A binder for this site on a bacterial nucleotidyltransferase domain protein faces two kinds of chemistry. It must cover a helix bearing aromatic and aliphatic side chains while also satisfying the charges and backbone groups of a neighboring strand and loops.

Target sequence: MIDKKTIEEVKNRLVKTYNPLAIYIFGSYAWGSPTEDSDLDLLIIIDKSNEKSYSRSIAGHKALFGVGISKDIIIYTKEEFDKISENITTLGYKIKREGELIYARA

Starting minibinder, 86 residues: SDEEKVENLVVELLAVPDDQKRAVARRILKIVSKQKTKDEKIRLIKLTLRLVKKIDVKKDKELIKMLIYMFLSNFPEIKKKEIVNN

Nothing here is measured; all structures and outcomes are computed. At the start, the binder's helix 4 lies against target Tyr54, Ile58, His61 and Phe65, while basic residues on its helix 2 pair with target Asp39 and Asp72. Each design mutates the reference, meaning the best binder so far.

## Design 1: D39E+M70K

For D39E+M70K, the predicted binding verdict is strongly unfavorable. Binder Asp39, on helix 3, has no stable target contact, whereas Met70, on helix 4, rests against target His61. Putting a charge in that packed position may be costly, but the variant yields no reliable bound structure, and the mutations cannot be judged separately.

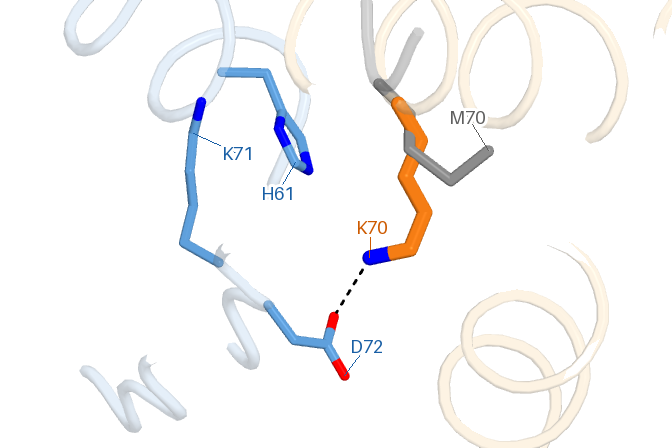
M70K near target His61, Lys71 and Asp72, with the old side chain gray, the new one orange and target residues blue. The close-ups each come from a single predicted structure, whose polar contacts are dashed; the text follows the consensus of the predictions, so the two can differ.

## Design 2: K21F+N74Y

Here K21F+N74Y is examined, and predicted binding is greatly diminished. In the reference, binder Lys21 lies against target Tyr54, and binder Asn74 hydrogen-bonds to the backbone of target Lys71. Either aromatic ring might be hard to accommodate, although the variant cannot be placed with enough confidence to tell.

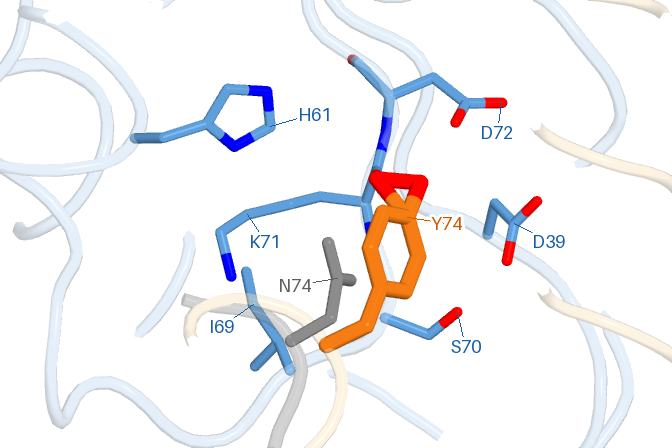
N74Y with nearby target residues, including His61, Ser70 and Lys71.

## Design 3: R26H

R26H seems to help modelled binding. On binder helix 2, Arg26 forms salt bridges with target Asp39 and Asp72 and a hydrogen bond to the Lys71 backbone. His26 gives these up, hydrogen-bonding to Asp39 and still touching Asp72. A compact polar ring may suffice because binder Arg22 and Lys30 already pair with those acids. This design becomes the reference.

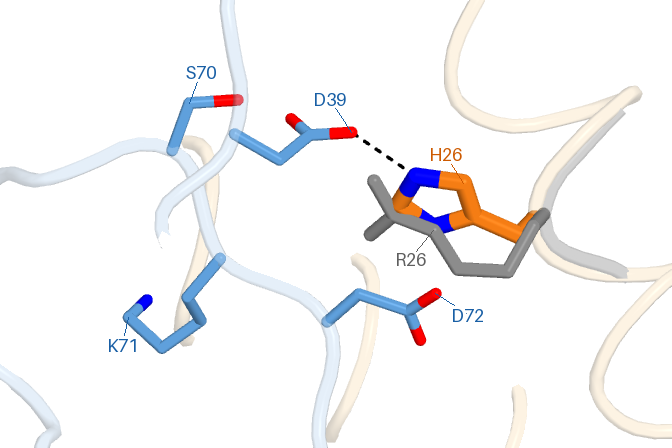
R26H beside target Asp39, Ser70, Lys71 and Asp72.

## Design 4: K65L

Looking at K65L, the computed verdict is neutral. Lysine and leucine at this helix 4 position both touch target Ile58, suggesting that the contact needs only a stretch of hydrocarbon. A new hydrogen bond from binder Glu62 to target Ser55 brings no clear advantage, and the reference keeps Lys65.

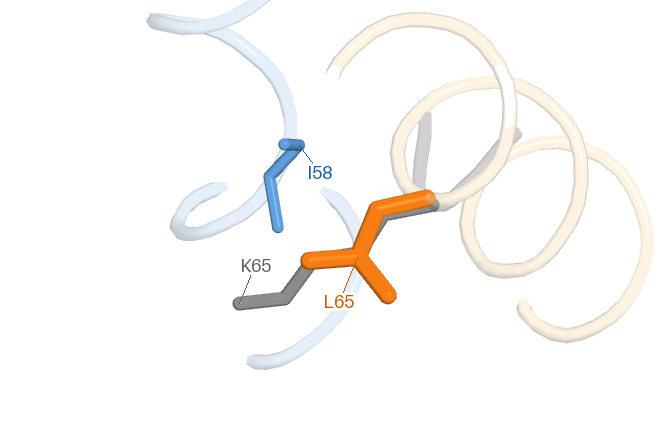
K65L next to target Ile58.

## Design 5: K65F+S73E

With K65F+S73E, expected binding is sharply diminished, and no dependable complex emerges. In the reference, binder Lys65 touches target Ile58, while binder Ser73 hydrogen-bonds to target His61 and, through its backbone, to Lys71. A longer, charged glutamate may not fit there, though the phenylalanine could also contribute.

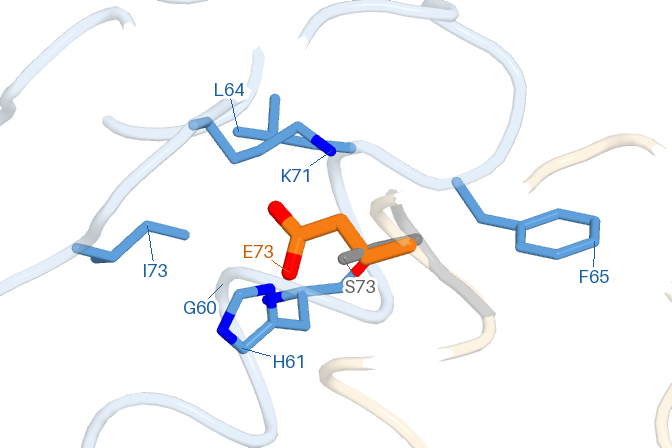
S73E, laid onto the earlier design's pose, among target residues including His61, Phe65 and Lys71.

## Design 6: S33Q+N74D

S33Q+N74D appears to help predicted binding. On binder helix 2, Ser33 has no lasting partner, but the longer Gln33 hydrogen-bonds to target Ser70. Binder Asp74 replaces a hydrogen bond to the backbone of target Lys71 with a salt bridge to its side chain.

Nearby, binder Ser73 switches a hydrogen bond from target His61 to Lys71, and binder Pro76 meets target Gly68. Either mutation could account for the gain, and both enter the reference.

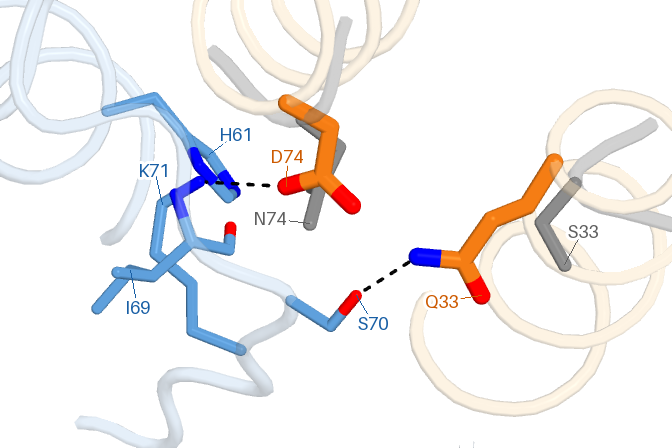
S33Q+N74D with target His61, Ile69, Ser70 and Lys71.

## Design 7: K54E+M66F

For K54E+M66F, the modelled verdict is favorable. On binder helix 4, Phe66 keeps methionine's contacts with target Tyr54 and Ile58 and extends to His61, plausibly because a broad ring covers this face better. Binder Asp18 and Asp60 also engage target Lys52, and binder Ser73 regains its His61 hydrogen bond.

Binder position 54, on helix 3, makes no persistent contact either way, but its charge reversal could act indirectly. Both mutations are carried forward.

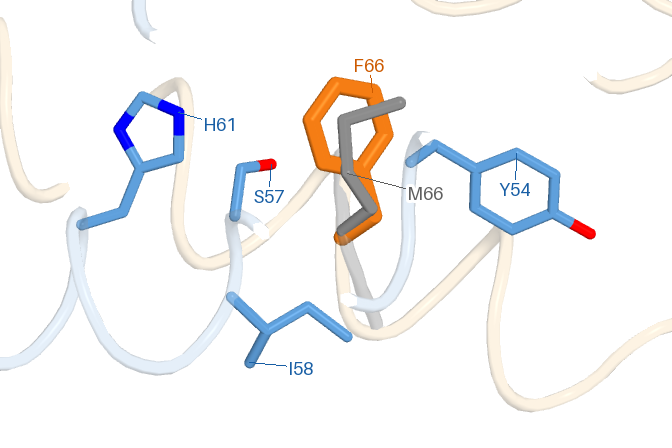
M66F against target Tyr54, Ser57, Ile58 and His61.

## Design 8: L63W+Y69V

Here L63W+Y69V is examined, and computed binding is greatly diminished. Binder Trp63 still touches target Tyr54, but binder Lys21 no longer does. Binder Val69 retains tyrosine's partners, target Ile58, Lys62 and Phe65, and adds His61.

However, binder Lys65 now approaches the like charge of target Lys62, and binder Ser73 bonds to the backbone of target His61 instead of its ring. The altered side-chain sizes may seat helix 4 less comfortably.

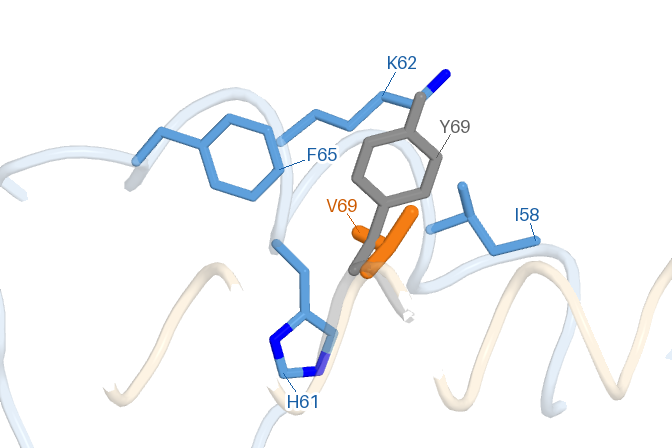
Y69V with target Ile58, His61, Lys62 and Phe65.

## Design 9: D18H+L63P

D18H+L63P seems to hurt predicted binding severely. Binder His18 still touches target Lys52 and Tyr54 but loses aspartate's salt bridge to Lys52 and backbone hydrogen bond to Ser53. Binder Pro63 only grazes Tyr54, where leucine sits against it, and binder Asp60 loses its hydrogen bond to that tyrosine. Proline, lacking an amide hydrogen, may also disturb helix 4.

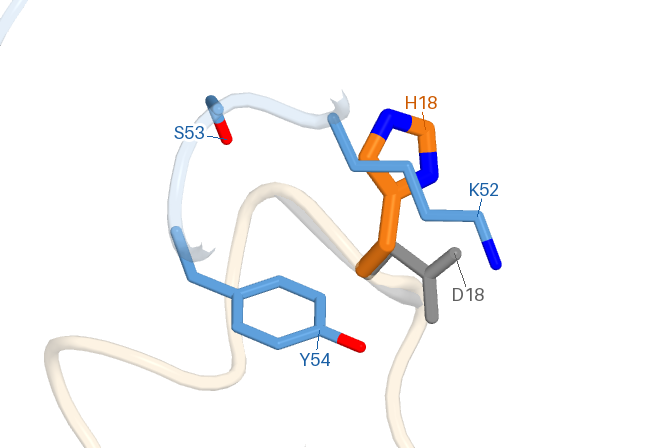
D18H beside target Lys52, Ser53 and Tyr54.

## Design 10: K21L+Y69H

Looking at K21L+Y69H, the predicted verdict is unfavorable. Binder Leu21 preserves the contact with target Tyr54, and binder His69 those with target Ile58, Lys62 and Phe65. Since the partners are unchanged, the contacts do not explain the decline.

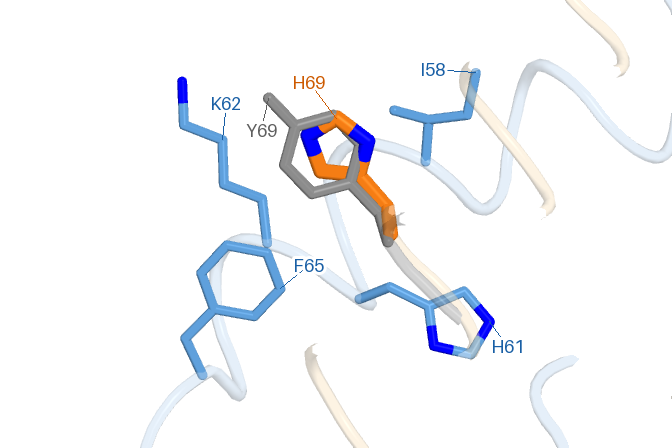
Y69H facing target Ile58, His61, Lys62 and Phe65.

## Design 11: R22F+Y69V

With R22F+Y69V, modelled binding is much diminished. On binder helix 2, Phe22 keeps contact with target Ile74 and reaches Ser53, but forfeits arginine's salt bridge to Asp72. As in design 8, binder Lys65 nears target Lys62, and binder Ser73 shifts to the backbone of target His61. The recurrence suggests that valine drives this rearrangement, though it is never tested alone.

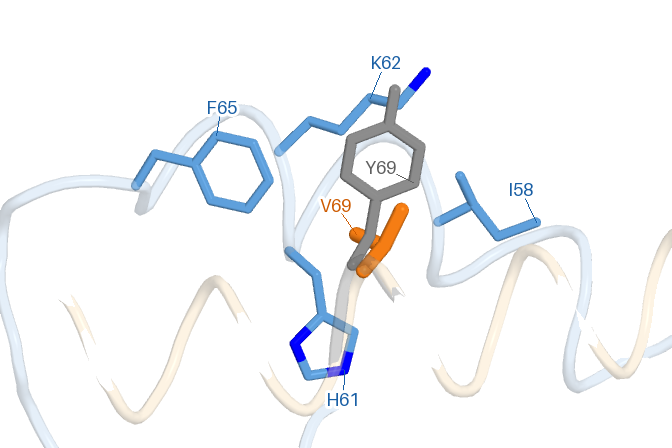
Y69V among target Ile58, His61, Lys62 and Phe65.

## Design 12: D74T

D74T seems neutral for predicted binding. Binder Thr74 offers target Lys71 a hydrogen bond in place of the salt bridge, implying that a negative charge is dispensable at this end of helix 4. Design 7 remains the reference.

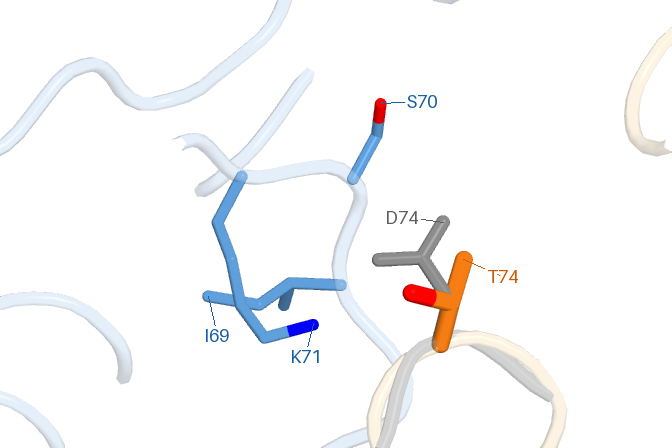
D74T near target Ile69, Ser70 and Lys71.

## Design 13: D74N+F75N

For D74N+F75N, the computed verdict is favorable. Binder Asn74 returns, exchanging the salt bridge for its original hydrogen bond to the backbone of target Lys71. Binder Ser73 loses a hydrogen bond to Lys71, and binder Pro76 leaves target Gly68.

Neither residue at binder loop position 75 contacts the target consistently, so any effect there is probably indirect. The contacts leave the source of the gain uncertain, and both mutations join the reference.

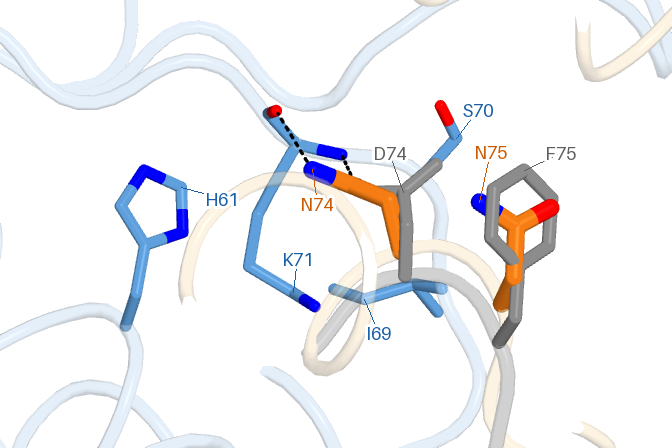
D74N+F75N with target His61, Ile69, Ser70 and Lys71.

## Design 14: Y69E+L72P

Here Y69E+L72P is examined, and expected binding is diminished. Binder Glu69 still touches target Lys62, but both it and binder Lys65 lose contact with target Ile58. Binder Pro72, like leucine, meets target Phe65. Uncovering the nonpolar isoleucine and straining helix 4 with proline are both plausible costs.

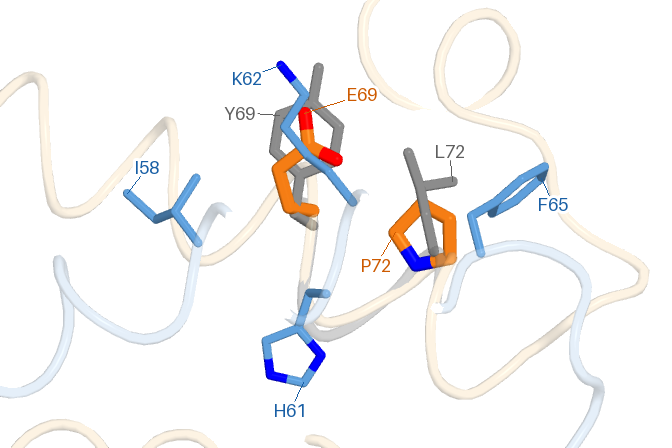
Y69E+L72P opposite target Ile58, His61, Lys62 and Phe65.

## Design 15: N74Y

N74Y alone appears to hurt modelled binding badly. Binder Tyr74 keeps the hydrogen bond to the backbone of target Lys71 and adds packing against Ser70 and Lys71, while binder Ser73 and Pro76 recover the contacts lost in design 13. Yet binder Gln33 loses its bond to target Ser70, and binder Lys65 nears target Lys62. The ring seems to gain its contacts at the expense of other parts of the interface.

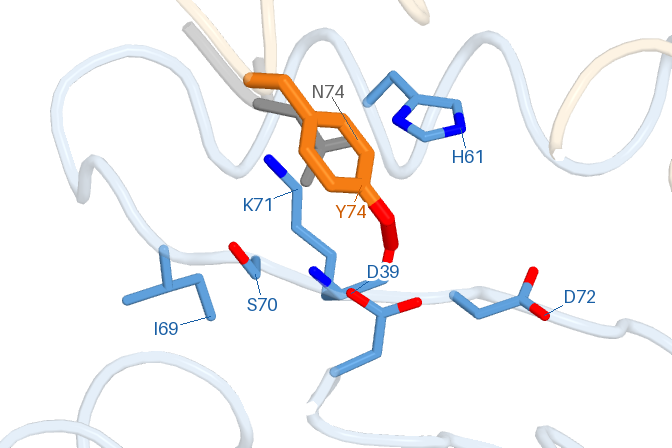
N74Y amid target residues including Ile69, Ser70, Lys71 and Asp72.

## Design 16: D18V+N74Q

Looking at D18V+N74Q, the predicted verdict is strongly unfavorable. Binder Val18 retains the contacts with target Lys52, Ser53 and Tyr54, and binder Gln74 still bonds to the backbone of target Lys71. Binder Gln33 again loses target Ser70, perhaps because position 74 is enlarged, although removing a negative charge near target Lys52 could also matter.

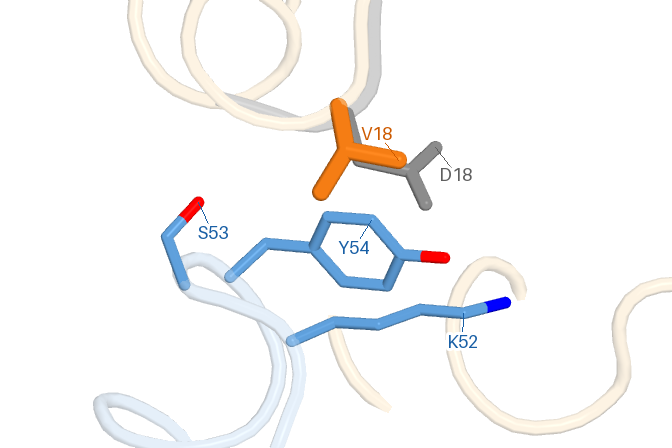
D18V beside target Lys52, Ser53 and Tyr54.

## What the predictions favor

Design 13 is the best overall, with far better predicted binding than the start. It carries R26H+S33Q+K54E+M66F+F75N.

Final sequence: SDEEKVENLVVELLAVPDDQKRAVAHRILKIVQKQKTKDEKIRLIKLTLRLVKEIDVKKDKELIKFLIYMFLSNNPEIKKKEIVNN

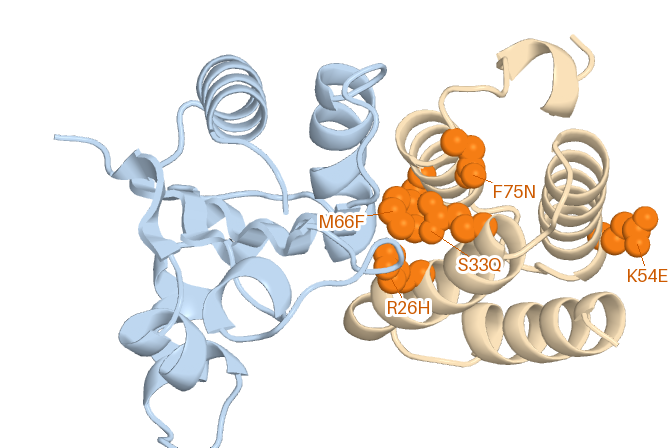
The final complex, with the target pale blue, the binder pale orange and side chains that differ from the start as orange spheres.

Against the target helix, from Tyr54 to Phe65, the predictions favor a nonpolar and aromatic binder face: Leu63, Phe66, Tyr69, Met70 and Leu72. Binder Lys21 and Lys65 add packing at its edges, with leucine tolerated at 65, and acidic binder Asp18 and Asp60 sit beside target Lys52.

Along the target strand and loops, they favor matched polar groups. Binder Arg22 and Lys30 pair with target Asp72 and Asp39, supported by a compact His26, while binder Gln33 reaches target Ser70. Small hydrogen-bonding residues at binder positions 73 and 74 suit target His61 and Lys71.

The clearest thing to avoid is a bulky ring at binder position 74. Paired mutations also argue, less directly, against proline in helix 4, charges at 70 or 73, a smaller residue at 69, and removal of the charges at 18 or 22.